Researcher: An arginine near the N-terminus stands out in this mostly helical site on a DUF4404 domain-containing protein from Roseimaritima. The binder is an antibody Fv, numbered sequentially along each chain.

Target: MTNERLNALLTALHAELESAETLDEQQAAQLKQTLDELKEKLPEEEAESGLVSRLRESAQQFEETHPQLTHTIGSLADALAQIGI

Starting design: VH: QVQLPESGPRLVKPSETLSLTCSVSGESISNSSFGWTWIRQHPGKGLEWIGNIYSDGSTNYSPSLKTRLTISIDTSKNQFYLRLNSATAADTAVYYCARDVLLQLEGGTIVIDIDVWGQGTTVTVSS VL: DIVMTQSPLSLPVTPGEPASISCRSSQSLRQSRLLSLLDWYLQKPGQSPQLLIYLGSFQDSGVPDRFSGSGSGTYFTLKISRVEAEDVGVYYCMQSRQLPLTFGQGTKVEIK

Modeller: All structures and outcomes here are computed, and real binding may differ. Target Arg5 forms salt bridges with heavy-chain Asp113 and light-chain Asp60. Heavy-chain CDR-H3 reaches target Met1 and the helix from Ser75 to Gln82, while the light chain lies along Ala8 to Ala15. This design is our first baseline.

Researcher: What does light-chain F58R do to affinity?

Modeller: It lowers predicted affinity. Phe58 in CDR-L2 packs against target Ala8 and Thr11, and with arginine there is no reliable pose. That small, uncharged patch probably suits a ring better than a charge.

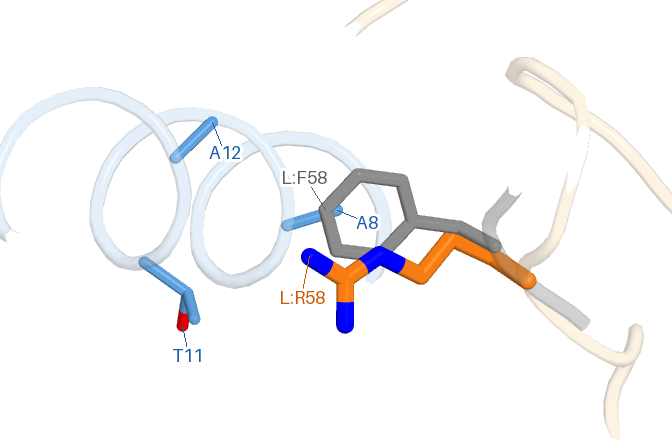
Light-chain F58R beside target Ala8, Thr11 and Ala12, with the old side chain gray, the new orange and the target blue. In every panel, a dashed line is a polar contact in that particular model; the description keeps to bonds found in a majority of the models.

Researcher: How would you classify heavy-chain L105Y with I112L?

Modeller: Neutral, as predicted. In CDR-H3, Tyr105 rests on target Asp78 instead of Ser75, and Leu112 keeps isoleucine's contacts with Met1 and Arg5. New CDR-L1 contacts with target Glu16 bring no net gain.

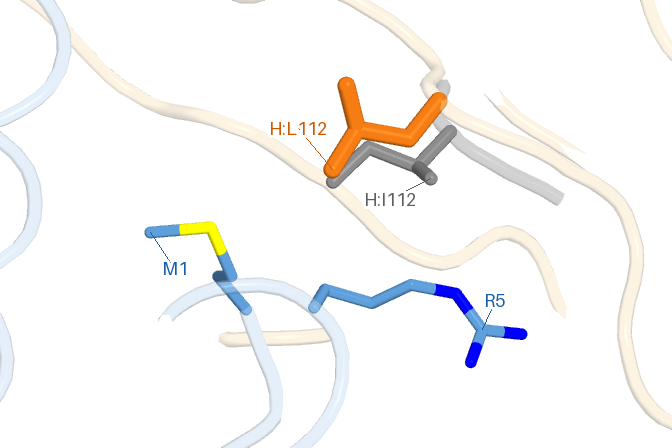
Heavy-chain I112L near target Met1 and Arg5.

Researcher: What would you expect from light-chain R30T?

Modeller: Expect roughly unchanged binding. Either side chain at this CDR-L1 position only grazes target Gln68, so there seems little to lose.

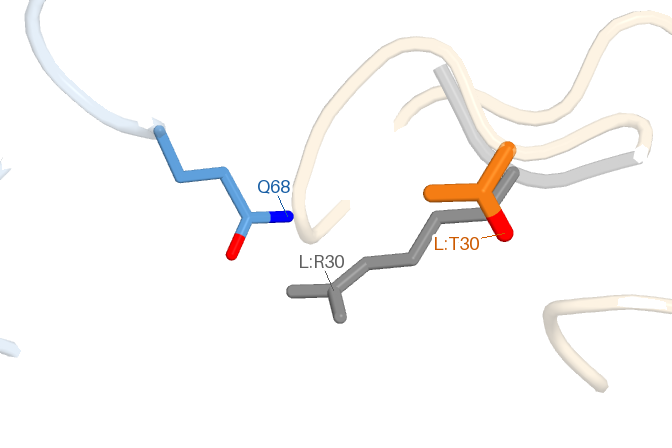
Light-chain R30T near target Gln68.

Researcher: Would ordering heavy-chain D113E with light-chain L55K give me a better binder?

Modeller: No, a far worse one is predicted, with no dependable pose. Glutamate lengthens the side chain that pairs with target Arg5, and lysine puts a charge in CDR-L2 near target Ala8 and Leu9. Either could be responsible.

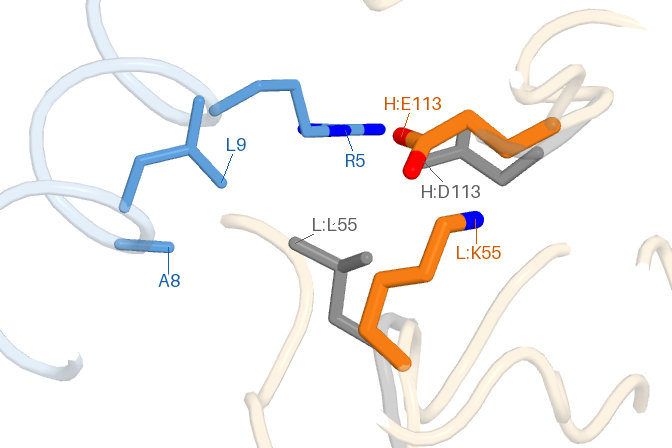
Light-chain L55K and heavy-chain D113E, overlaid on the baseline pose, with target Arg5, Ala8 and Leu9.

Researcher: Relative to the baseline, is heavy-chain D113S with light-chain S61I tighter or looser?

Modeller: Much looser in the prediction, and the pose is uncertain. Serine cannot form a salt bridge with target Arg5, while Ser61 in CDR-L2 only brushes target Glu4. The missing charge is the likelier cause, though it isn't tested alone.

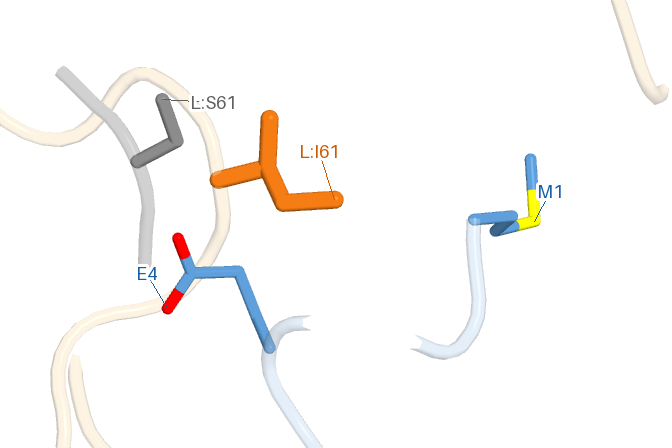
Light-chain S61I near target Met1 and Glu4.

Researcher: Would heavy-chain I112D bind more weakly or more strongly?

Modeller: Probably neither; the predictions are roughly equal. Aspartate trades packing on target Met1 and Arg5 for a salt bridge to Arg5. Heavy-chain Ser33 and Leu102 lose backbone hydrogen bonds to Met1, which may cancel any benefit.

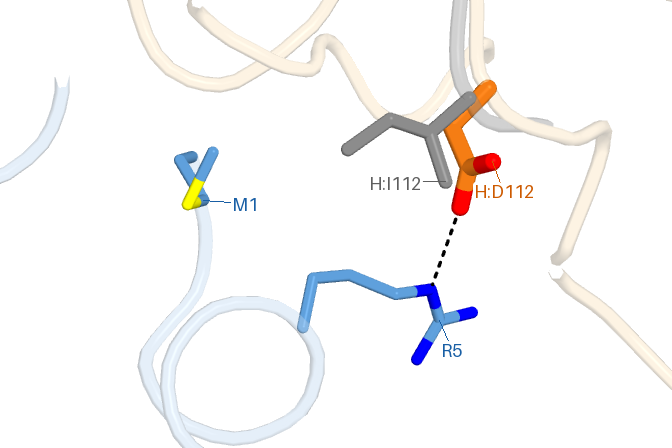
Heavy-chain I112D beside target Met1 and Arg5.

Researcher: What do heavy-chain L102I and L105F do together?

Modeller: Nothing meaningful; predicted affinity holds steady. Ile102 in CDR-H3 keeps the hydrogen bond to target Met1, which uses only backbone atoms. Phe105 moves from target Ser75 to Asp78, as tyrosine does, without complementing its charge.

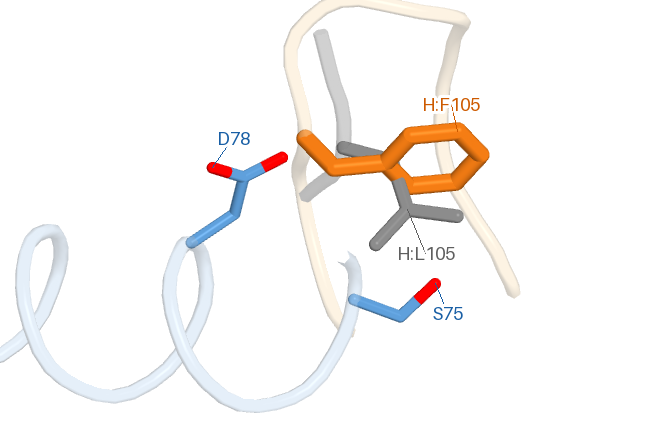
Heavy-chain L105F near target Ser75 and Asp78.

Researcher: How would you classify heavy-chain L102Y?

Modeller: Affinity-enhancing, by prediction, so it becomes the baseline. Tyr102 keeps the backbone bond to target Met1 and adds one to Gln82. Neighbouring heavy-chain Val101 now packs on target Met1 and Thr2, although some other contacts go. The ring may help by reseating the loop.

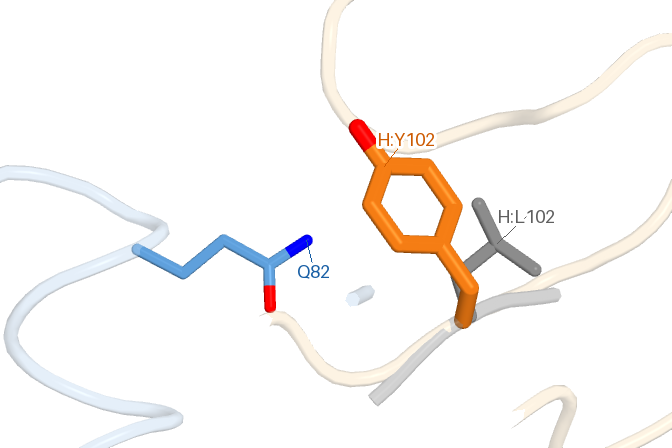
Heavy-chain L102Y beside target Gln82.

Researcher: What would you expect from light-chain R33V?

Modeller: Expect much stronger binding; this is the new baseline. Arg33 in CDR-L1 lies against target Ser19, whereas valine packs on Glu16. A compact side chain may sit better against the helix, but the contacts don't explain so large a gain.

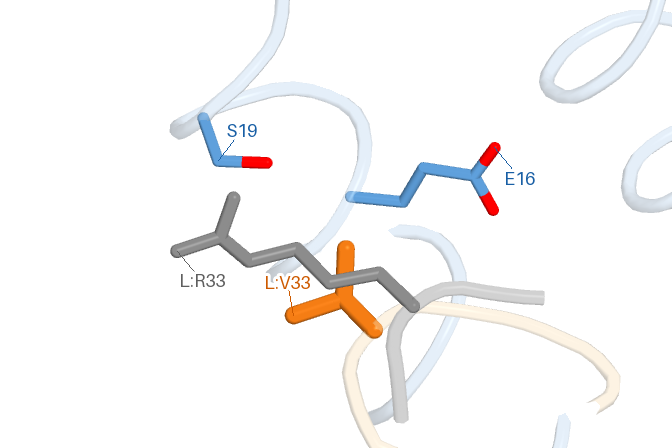
Light-chain R33V near target Glu16 and Ser19.

Researcher: Would ordering heavy-chain L105R with light-chain Q31Y give me a better binder?

Modeller: Yes, a better one is predicted, and both substitutions carry forward. Leu105 merely packs on target Asp78; arginine adds a salt bridge there and a hydrogen bond to Ser75. In CDR-L1, Gln31's backbone bond to target Gln68 gives way to Tyr31 packing on and hydrogen-bonding with His71 and Ser75. Both suit this polar helix face, and their contributions can't be separated.

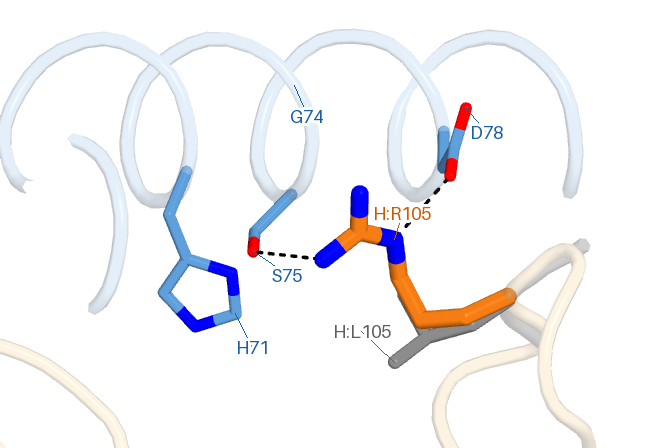
Heavy-chain L105R with target His71, Gly74, Ser75 and Asp78.

Researcher: Is light-chain Y31W tighter or looser than that baseline?

Modeller: Looser, as modelled. Tryptophan reaches target Leu9 and hydrogen-bonds to His71, but loses tyrosine's bond to Ser75, and heavy-chain Arg105 stops packing on target Asp78. The hydroxyl seems more useful than a larger ring.

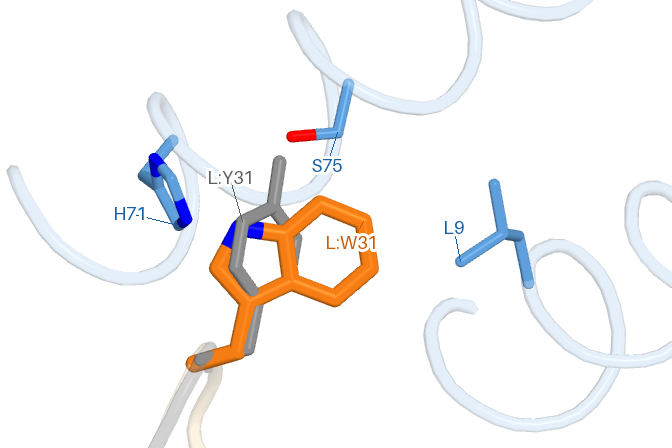
Light-chain Y31W among target Leu9, His71 and Ser75.

Researcher: Would heavy-chain L103Q bind more weakly or more strongly?

Modeller: Far more weakly, the prediction says. Leu103 in CDR-H3 nestles among target Met1, Ser75, Asp78 and Ala79. Glutamine packs only on Met1 and hydrogen-bonds to the Ser75 backbone, while heavy-chain Arg105 loses its packing too. A polar bond apparently cannot replace leucine's fit.

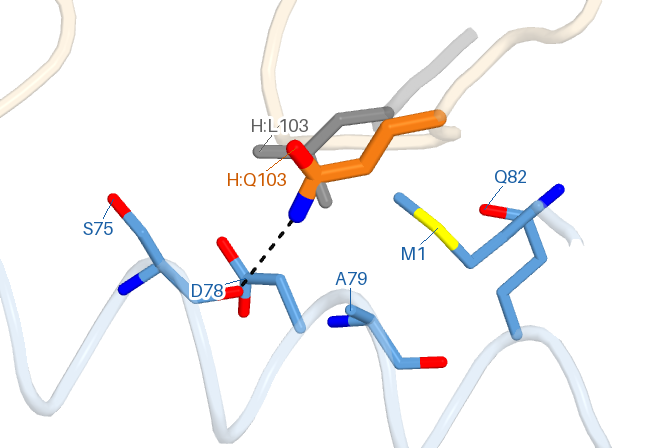
Heavy-chain L103Q among target Met1, Ser75, Asp78, Ala79 and Gln82.

Researcher: What does heavy-chain S32T do?

Modeller: Predicted affinity stays level. Serine and threonine at this CDR-H1 position both hardly reach target Gln82, so the extra methyl has little to act on.

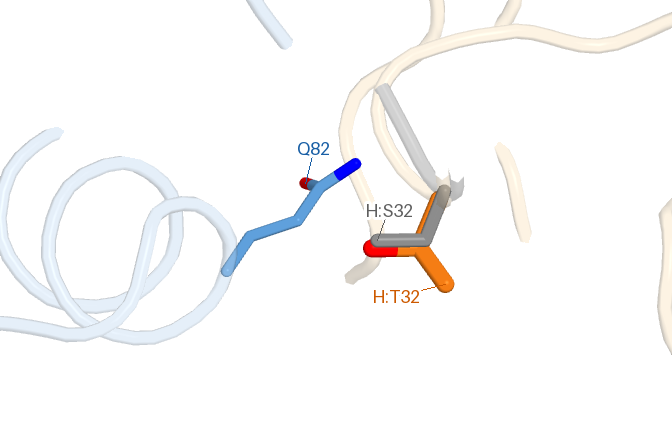
Heavy-chain S32T near target Gln82.

Researcher: How would you classify heavy-chain V101R with light-chain L55S?

Modeller: Strongly affinity-reducing in the prediction, with no trustworthy pose. Val101 packs on target Met1, Thr2 and Arg5, where arginine would probably crowd and repel. Leu55 scarcely meets target Ala8, but it could support its own loop, so neither substitution is cleared.

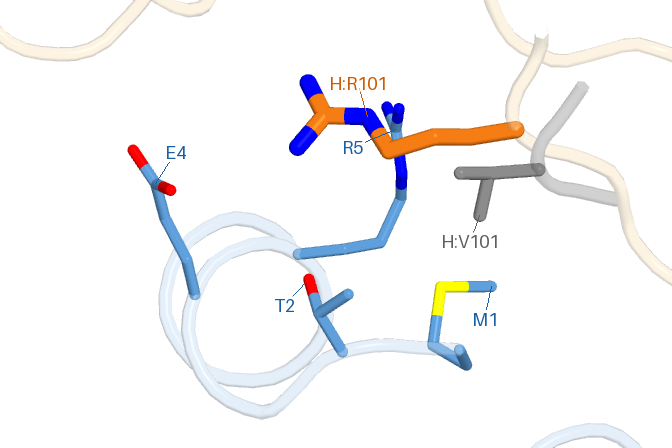
Heavy-chain V101R near target Met1, Thr2, Glu4 and Arg5.

Researcher: What would you expect from heavy-chain L103M with light-chain F58L?

Modeller: Expect much weaker binding. Of leucine's partners, Met103 retains only target Met1, and heavy-chain Arg105 loses its hold on target Ser75. Leu58 keeps target Ala8 but loses Thr11. Both remain hydrophobic, suggesting that shape matters at one or both positions.

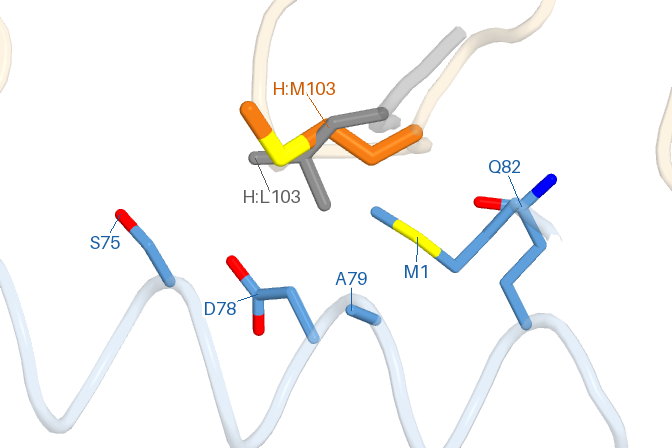
Heavy-chain L103M among target Met1, Ser75, Asp78, Ala79 and Gln82.

Researcher: Would ordering heavy-chain S33T with light-chain D60E give me a better binder?

Modeller: No, an equivalent one is predicted. Thr33 in CDR-H1 keeps the backbone bond to target Met1, though serine's side-chain bond goes. Glu60 in CDR-L2 preserves the salt bridge to target Arg5.

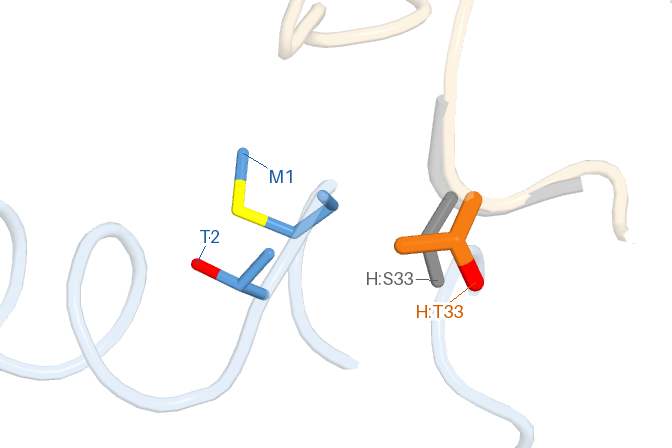
Heavy-chain S33T beside target Met1 and Thr2.

Researcher: Is light-chain Y31E with Y54N tighter or looser than the baseline?

Modeller: Far looser by prediction, and no pose is convincing. Tyr31's ring covers target His71 and Ser75, and that of framework Tyr54 packs on target Arg5 and Ala8. Losing aromatic surface plausibly hurts, but the blame can't be divided.

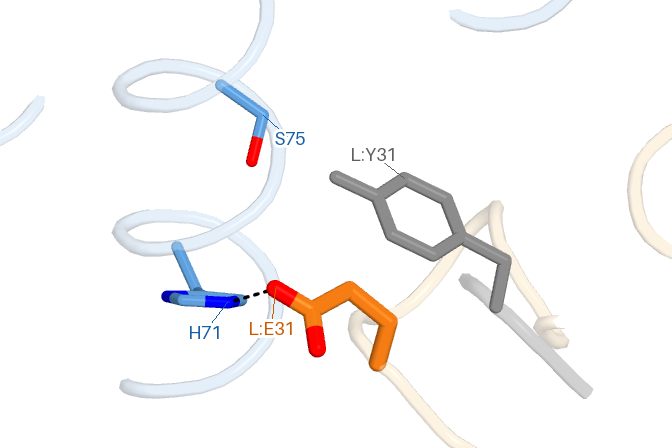
Light-chain Y31E near target His71 and Ser75.

Researcher: Which design is best overall?

Modeller: The one carrying heavy-chain L102Y and L105R with light-chain Q31Y and R33V. It is predicted to bind far better than the start, with a confidently modelled interface.

Final design: VH: QVQLPESGPRLVKPSETLSLTCSVSGESISNSSFGWTWIRQHPGKGLEWIGNIYSDGSTNYSPSLKTRLTISIDTSKNQFYLRLNSATAADTAVYYCARDVYLQREGGTIVIDIDVWGQGTTVTVSS VL: DIVMTQSPLSLPVTPGEPASISCRSSQSLRYSVLLSLLDWYLQKPGQSPQLLIYLGSFQDSGVPDRFSGSGSGTYFTLKISRVEAEDVGVYYCMQSRQLPLTFGQGTKVEIK

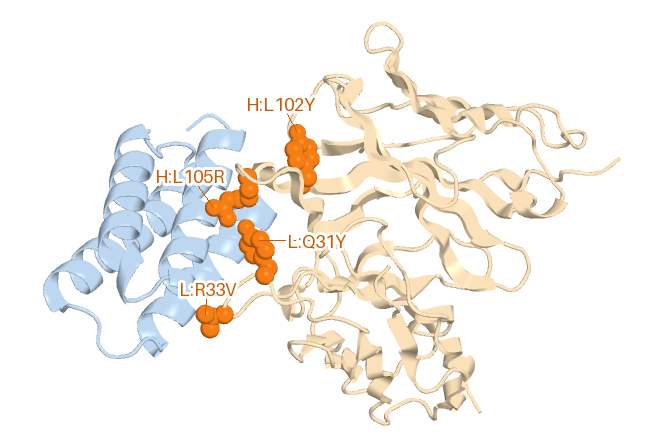
The final complex, target pale blue and binder pale orange, with side chains that differ from the start as orange spheres.

Researcher: So what does this target want from a binder?

Modeller: Around target Arg5, the predictions favor acids at heavy-chain 113 and light-chain 60, the latter accepting either length, though another acid at heavy-chain 112 adds nothing. Around target Met1, they favor heavy-chain Val101, Tyr102 with its backbone bonds, and branched, nonpolar Leu103 reaching across to Ala79. The target's His71 to Asp78 face suits light-chain Tyr31 paired with heavy-chain Arg105. Along its first helix, they favor light-chain aromatics at 54 and 58 and a compact valine at 33.

Avoid arginine at light-chain 58, tryptophan at light-chain 31 and glutamine at heavy-chain 103. On the weaker evidence of paired substitutions, also be wary of changing heavy-chain Val101 or Asp113, or light-chain Tyr54 or Leu55.